# Fitting a Minibinder to a Tetratricopeptide Repeat Protein

How do you cover a surface that is both oily and charged? This site, on a tetratricopeptide repeat protein from Chloroflexota, mixes aromatic and aliphatic side chains with glutamines and acids. A binder has to bury the greasy parts without stranding polar groups that would otherwise bond to water.

The target sequence: MLNLKDISVKEAIEHIKNKRIENKKKFDETYKKAEKLIESGKFEEAQKLTQEDVLGFYPVYADAEEKEKAGNLEEAAELYWRNIYTNGTDAPANSKRLLIVLRKLGRLSDELKVAEIYSNFVSKNDYPVIEKRIEDIKGRMSR

The starting design, an 87-residue helical minibinder: MRETAKIILKVMKLFFKDAEKAKKMGVSSESFSEIAQYNLRLMYLLKEKLEEIVKEDPELQPILDEFEEVLKEYIEYVEEIIEKFNS

Predicted starting complex, target first:
Amino acid sequence: MLNLKDISVKEAIEHIKNKRIENKKKFDETYKKAEKLIESGKFEEAQKLTQEDVLGFYPVYADAEEKEKAGNLEEAAELYWRNIYTNGTDAPANSKRLLIVLRKLGRLSDELKVAEIYSNFVSKNDYPVIEKRIEDIKGRMSR
Amino acid sequence: MRETAKIILKVMKLFFKDAEKAKKMGVSSESFSEIAQYNLRLMYLLKEKLEEIVKEDPELQPILDEFEEVLKEYIEYVEEIIEKFNS
């Protein structure tokens, strides 16, 4: 069961920032390895390496989506959070689905925490949308 | 050499599909651009290998022609997505 009680918004933001920096280094190293594999005629091996190391968040997202569709909302939430916190994905779809699942679970204070964390990473164009959701969550909680 | 040329074309198409997966997941514009640019660089390396093969076996020119068509489609796809990020 996903437990966010002991993680502050500030701690999560810092952790995710560091993970994304680490991912950037891994991206560069992976693509250099893929270039050498292609130069050596190992074409399929190069593509598998980039798929695993650059798009590694995609299988986890797909599994979370499958769990969500099956009604396994607690498992889906855990997987969506893992992609954000452990894998450091910046894919908005992953964060947006987590917010939806937490709403379905009635976990408003967790939804607020995730929304506040996510708002620090959204693009300028998406910020008004997440800001509006944060206000909505706070309104629901104050009733 | 035919089998190798076919593998190169297949792998090129898989790199294209990887960019589509990144877009489908909605990665940031910065992440998409980075992935797309790296994949393009790998596609040009694949093209060099395919050109070497076709130089030795000109009967394989149709595979290189298809590779170049797919590469053009990839570039157009990437440009369209980047343009959307800016709109």
């Amino acid at each position: 069961m996903l437990n966010l009680k002991d993680i502050s918004v500030k701690e999560a933001i810092e952790h995710i920032k560091n993970k994304r920096i680490e991912n950037k280094k891994k991206f560069d190293e992976t693509y250099k390895k893929a270039e050498k594999l292609i130069e050596s005629g190992k074409f399929e091996e190069a593509q598998k390496l980039t798929q695993e190391d650059v798009l590694g968040f995609y299988p986890v997202y797909a599994d979370a989506e499958e769990k969500e569709k099956a009604g396994n909302l607690e498992e889906a939430a855990e997987l969506y959070w893992r992609n954000i916190y452990t894998n450091g994905t910046d894919a908005p779809a992953n964060s947006k689905r987590l917010l939806i699942v937490l709403r379905k679970l009635g976990r408003l204070s967790d939804e607020l925490k995730v929304a506040e964390i996510y708002s620090n990473f959204v693009s300028k164009n998406d910020y008004p949308v997440i800001e509006k959701r944060i206000e909505d969550i706070k309104g629901r909680m104050s009733r | 050499m035919r089998e190798t040329a076919k593998i190169i074309l297949k792998v090129m198409k898989l790199f294209f599909k990887d960019a589509e997966k990144a877009k489908k997941m909605g990665v940031s514009s910065e992440s998409f651009s980075e992935i797309a640019q790296y994949n393009l660089r790998l596609m040009y390396l694949l093209k060099e290998k395919l050109e070497e093969i076709v130089k030795e076996d000109p009967e394989l020119q149709p595979i290189l022609d298809e590779f170049e068509e797919v590469l053009k489609e990839y570039i157009e796809y990437v440009e369209e997505i980047i343009e959307k990020f800016n709109s």

Every structure and binding outcome here is computed, not measured. Each candidate makes changes to the incumbent, the best binder so far, and is judged against it.

1. Lys10→Phe + Asp18→Glu leaves predicted binding about the same. On the binder's first helix, Phe10 gives up lysine's salt bridge to target Glu44. The longer Glu18 shifts its hydrogen bond from target Gln47 to Gln51 and still rests on Leu55. Neither change is kept.

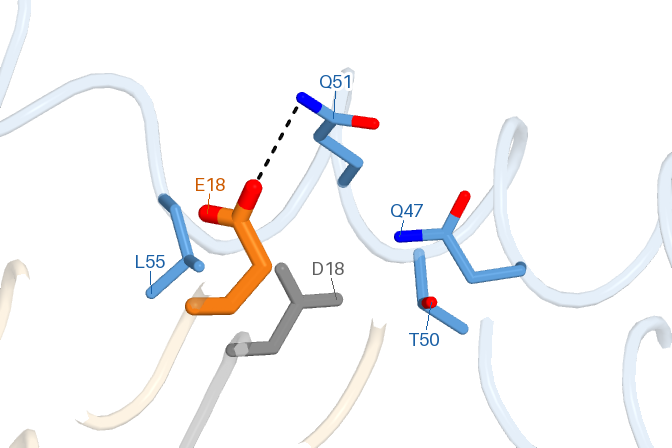
Asp18→Glu near target Gln47, Thr50, Gln51 and Leu55, with the old side chain gray, the new one orange and target residues blue. Here and below, any dashes link polar atoms that lie close in one sampled model; some don't hold up in repeat predictions, and the text doesn't count them.

2. Met12→Leu + Tyr38→Lys is predicted to strengthen binding. Binder position 12 makes no steady contact either way. On the second helix, Lys38 replaces tyrosine's hydrogen bond to target Asp28 with a salt bridge, while lying against Phe27 and Tyr31. A positive tip on a hydrocarbon stem plausibly suits an acid flanked by rings, though the two changes are not separated. Both carry forward.

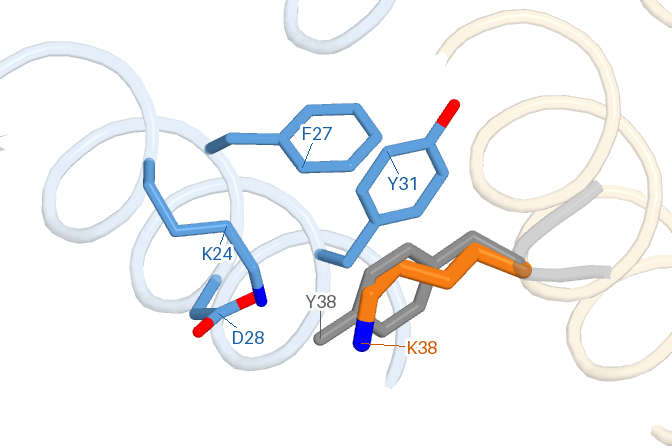
Tyr38→Lys beside target Lys24, Phe27, Asp28 and Tyr31.

3. With Lys21→Ile + Glu34→Tyr, the modelled interaction gets stronger. Binder Ile21 touches target Tyr58 as well as Leu55. Glu34 had a salt bridge to target Lys24 but sat close to the like charge of Asp28. Tyr34 instead hydrogen-bonds to that aspartate's side chain and backbone, and nestles against Lys24, Phe27 and Tyr31. Better burial and relief of repulsion may both contribute, and the pair joins the incumbent.

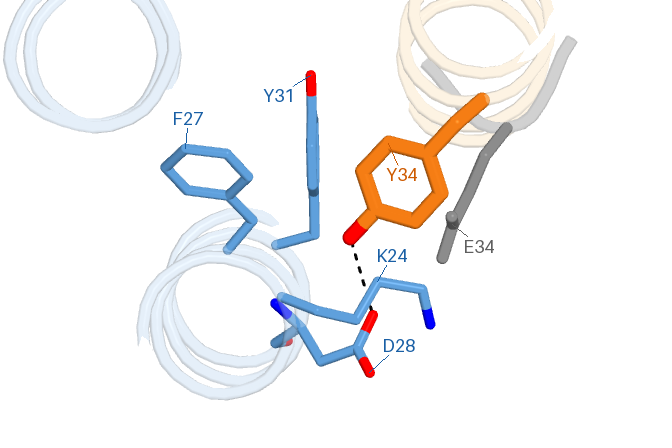
Glu34→Tyr among target Lys24, Phe27, Asp28 and Tyr31.

4. Arg41→His + Lys84→Glu makes no appreciable predicted difference. On the binder's second helix, His41 trades arginine's salt bridge with target Glu35 for a hydrogen bond and close packing, apparently an even exchange. Position 84, on the third helix, has no steady target contact. The incumbent stays.

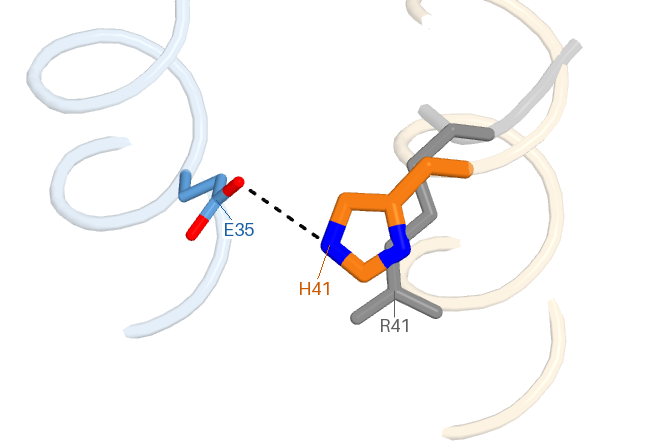
Arg41→His next to target Glu35.

5. Asp18→Glu + Lys49→Met brings a large predicted loss. Binder Glu18 still finds hydrogen bonds around target Gln47, Thr50 and Gln51, but leans on Val54 instead of Leu55. Met49, on the second helix, keeps lysine's packing against target Ile38 and Phe43 yet loses Glu39, including a hydrogen bond to its backbone. Since Glu18 was tolerated in candidate 1, the missing amine is the likelier culprit, although the background differs. Both changes are dropped.

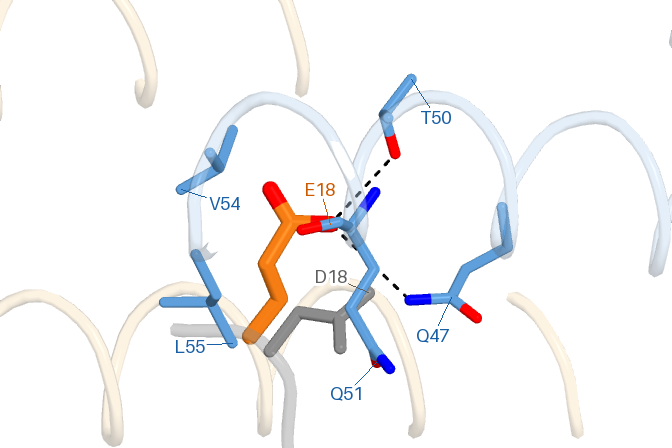
Asp18→Glu with target Gln47, Thr50, Gln51, Val54 and Leu55.

6. Lys17→Glu + Lys23→Val + Arg41→His is expected to help. Binder His41 again swaps the salt bridge to target Glu35 for a hydrogen bond and packing, while first-helix positions 17 and 23 make no steady contact before or after. Candidate 4 had the same histidine without benefit, so the contacts do not explain this result. All three changes are adopted.

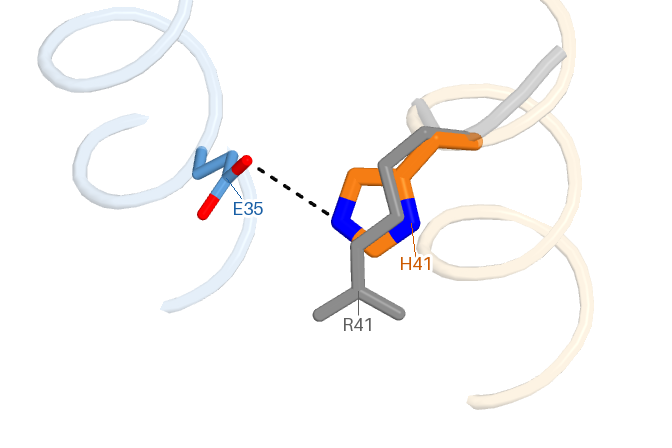
Arg41→His facing target Glu35.

7. Asp18→Ser + Ser28→His + Lys38→Met is predicted to weaken binding sharply. The short binder Ser18 loses aspartate's hydrogen bonds to target Gln47 and Gln51 and only grazes Gln51 and Leu55. In the binder's loop, His28 gains a bond to the backbone of target Asp90. Met38 rests on target Tyr31 as lysine did, but removes a positive charge from an acidic region. The lost bonds at 18 are the most visible cost, and the incumbent stands.

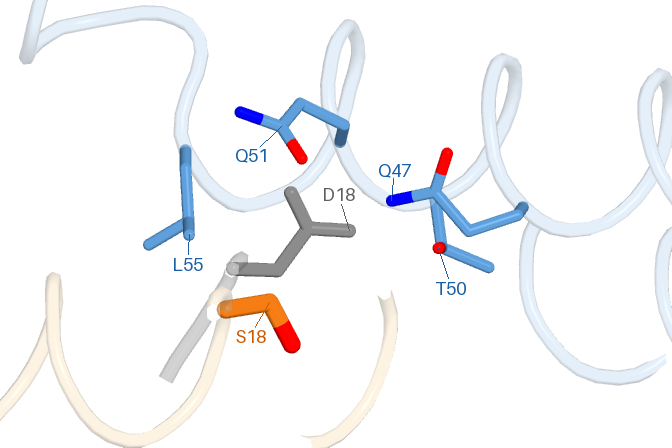
Asp18→Ser near target Gln47, Thr50, Gln51 and Leu55.

8. After Glu30→Lys + Ile75→Lys, the modelled interaction is essentially unchanged. These positions, on the binder's second and third helices, have no steady hold on the target, so the added positive charge finds no lasting partner. Neither is retained.

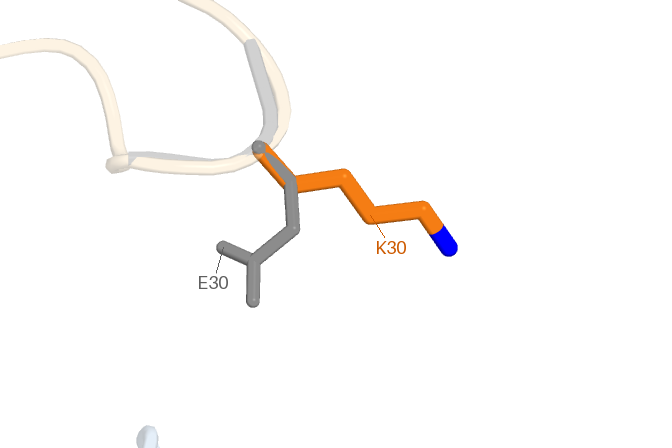
Glu30→Lys, with no target residue close enough to draw.

9. Ile7→Glu + Phe15→Arg is expected to hurt badly. Binder Glu7 keeps isoleucine's contacts with target Phe43 and Glu44 and bonds to the latter's backbone, but sets one acid beside another. Arg15 replaces a ring lying on target Gln47 with hydrogen bonds to Tyr31, Gln47 and Thr50. The new bonds probably cannot repay the cost of putting charges where the first helix was oily. The pair is discarded.

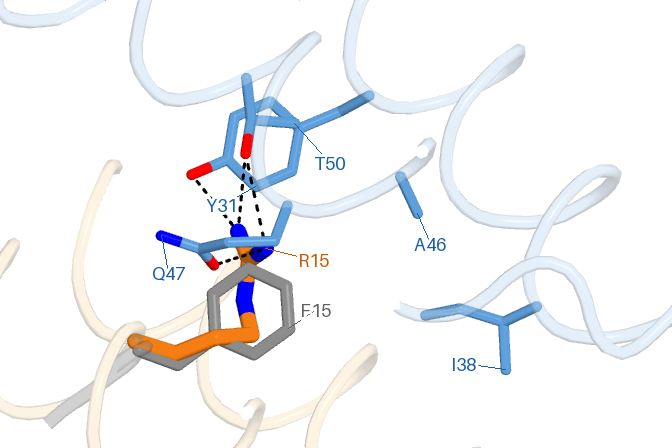
Phe15→Arg among target Tyr31, Ile38, Ala46, Gln47 and Thr50.

10. For Met25→Gln + Gly26→Ala, the result is a predicted loss. Binder Met25, ending the first helix, spreads across target Leu55, Phe57, Tyr58 and Tyr61. The polar Gln25 keeps only Tyr58, adding a bond to its backbone. In the loop, Ala26 touches target Ala93 but loses glycine's backbone-to-backbone hydrogen bond with it. Either could be responsible, and neither is kept.

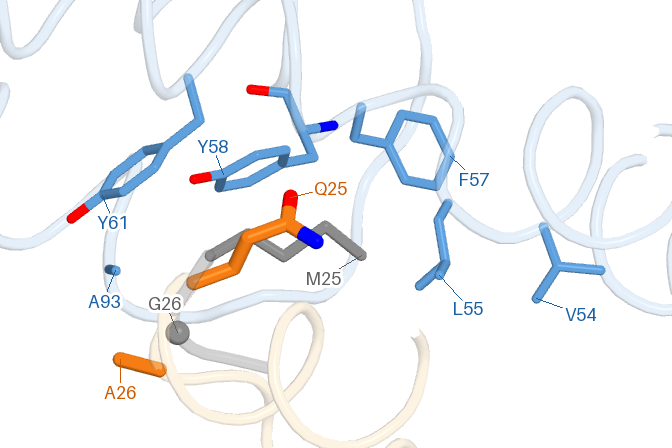
Met25→Gln + Gly26→Ala with target Val54, Leu55, Phe57, Tyr58, Tyr61 and Ala93.

11. Asp18→Tyr + Leu42→Phe makes the modelled interaction much weaker. Binder Tyr18 abandons the hydrogen bonds to target Gln47 and Gln51 and reaches to Tyr31, which loses its bond to binder Asn39. On the second helix, Phe42 meets the same target residues as leucine: Tyr31, Ala34, Glu35 and Ile38. The larger rings may crowd the interface while disrupting its polar pairings. The incumbent holds.

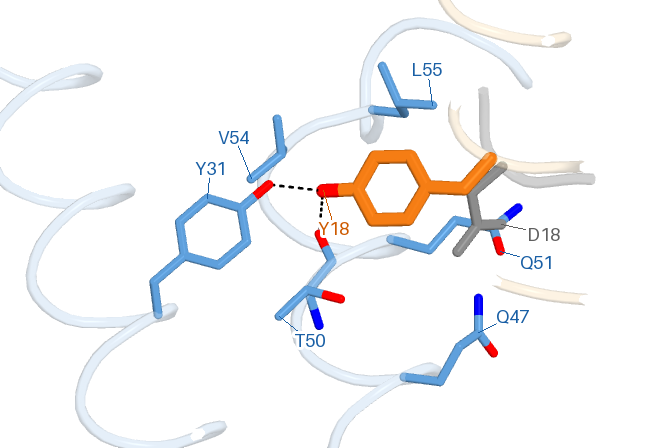
Asp18→Tyr amid target Tyr31, Gln47, Thr50, Gln51, Val54 and Leu55.

12. Ile21→Ser + Met25→Asp is predicted to weaken binding. Binder Ser21 no longer reaches target Leu55 and Tyr58, and Asp25 exchanges methionine's broad packing for a backbone hydrogen bond to target Tyr61. As in candidate 10, polar side chains appear to be poor cover for this aromatic patch. Both are set aside.

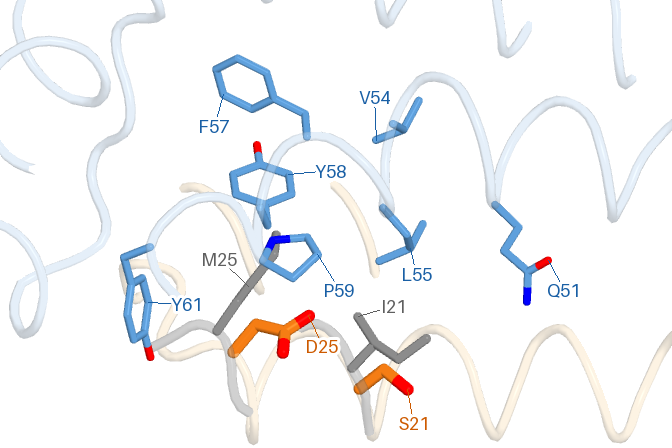
Ile21→Ser + Met25→Asp near target Gln51, Val54, Leu55, Phe57, Tyr58, Pro59 and Tyr61.

13. Lys10→Glu + Val11→Ala + Lys24→Arg yields neither a clear predicted gain nor a loss. Binder Glu10 drops the salt bridge to target Glu44, and Ala11 merely brushes Phe43 and Gln47, where valine packed against Phe43 and Glu44. Further along the first helix, Arg24 turns a glancing contact with target Tyr58 into packing and a hydrogen bond. That may offset the losses, or they may matter little. Nothing carries forward.

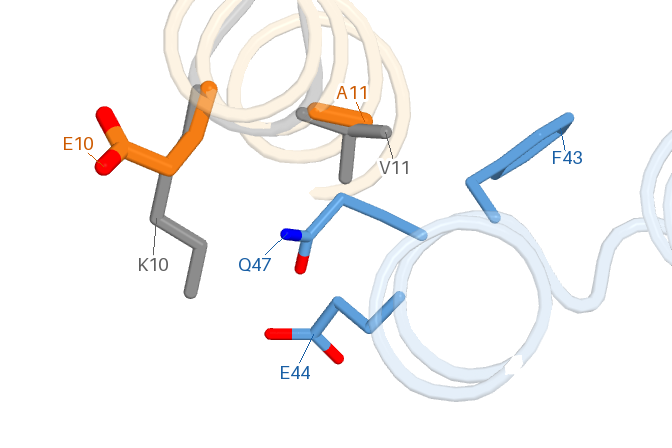
Lys10→Glu + Val11→Ala beside target Phe43, Glu44 and Gln47.

14. With Ala19→Val + Glu20→Lys + Glu30→Lys, predicted binding holds level. None of these binder positions engages the target steadily, which may be why even reversing charges has so little effect. The incumbent remains.

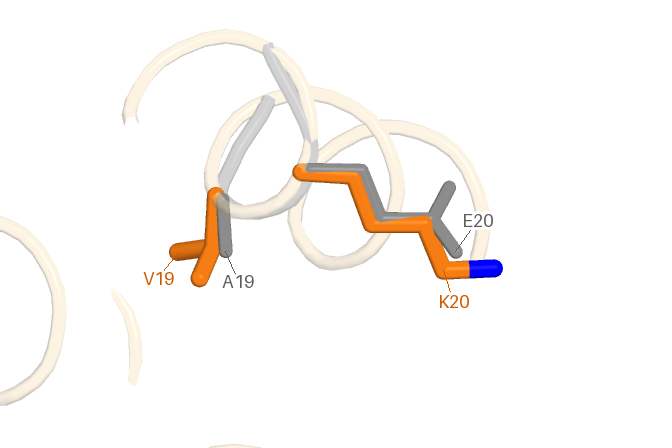
Ala19→Val + Glu20→Lys, with no target residue within drawing range.

15. Ser29→Ala + Glu30→Lys + Ile75→Lys is expected neither to help nor to hurt. Binder Ala29, early in the second helix, lacks a steady target contact, as do both lysines. A hydrogen bond from binder Ser28 to target Asp90 appears, as in candidates 8 and 14, without evident benefit. These changes are left behind.

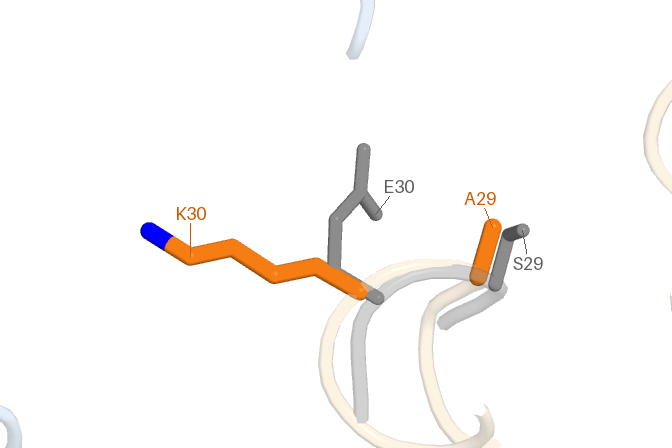
Ser29→Ala + Glu30→Lys, with no target residue near enough to show.

16. Asn39→Met + Lys49→Phe produces a steep predicted loss. Binder Met39 forfeits asparagine's hydrogen bond to target Tyr31 and only skims Val54. Phe49 touches target Glu39 and Phe43, but loses Ile38 and cannot supply lysine's salt bridge or backbone hydrogen bond to Glu39. Together with candidate 5, this suggests that hydrophobic contact alone is insufficient at 49. Neither change survives.

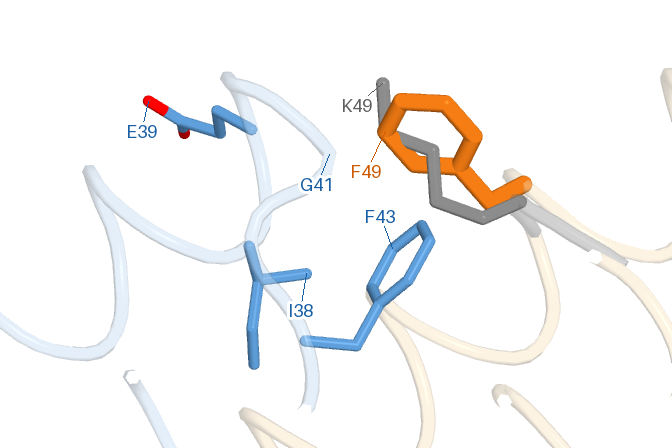
Lys49→Phe with target Ile38, Glu39, Gly41 and Phe43.

The best design is candidate 6, carrying Met12→Leu + Lys17→Glu + Lys21→Ile + Lys23→Val + Glu34→Tyr + Tyr38→Lys + Arg41→His. Its interface is confidently modelled, and it is a large predicted gain over the start.

Its sequence: MRETAKIILKVLKLFFEDAEIAVKMGVSSESFSYIAQKNLHLMYLLKEKLEEIVKEDPELQPILDEFEEVLKEYIEYVEEIIEKFNS

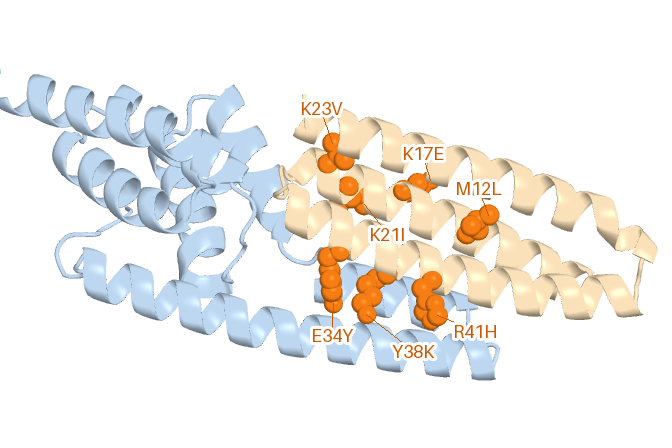
The final complex, with the target pale blue, the binder pale orange and side chains that differ from the start as orange spheres.

What does this target want? Because changes came in groups, the lessons for single positions are inferences. The predictions favor hydrophobic cover in two regions: binder Ile21 and Met25 over the target's Leu55, Phe57, Tyr58 and Tyr61, and binder Ile7, Phe15, Leu42 and Leu46 along the surface that includes target Ile38, Phe43 and Gln47.

They also favor well-placed polar groups: an aspartate at binder 18 for target Gln47 and Gln51, Asn39 for target Tyr31, and Lys49 for target Glu39. Near target Asp28, the preferred design has a hydrogen-bonding aromatic at binder 34 and a lysine at 38, and its loop Gly26 pairs with the backbone of target Ala93. Binder 41 accepts histidine or arginine opposite target Glu35, and the salt bridge from binder Lys10 looks optional.

The modelled losses argue against charges at binder 7 and 15, polar replacements at 21 and 25, serine or tyrosine at 18, and purely hydrophobic side chains at 39 and 49. Extra hydrogen bonds do not appear to compensate for giving up a well-covered oily patch.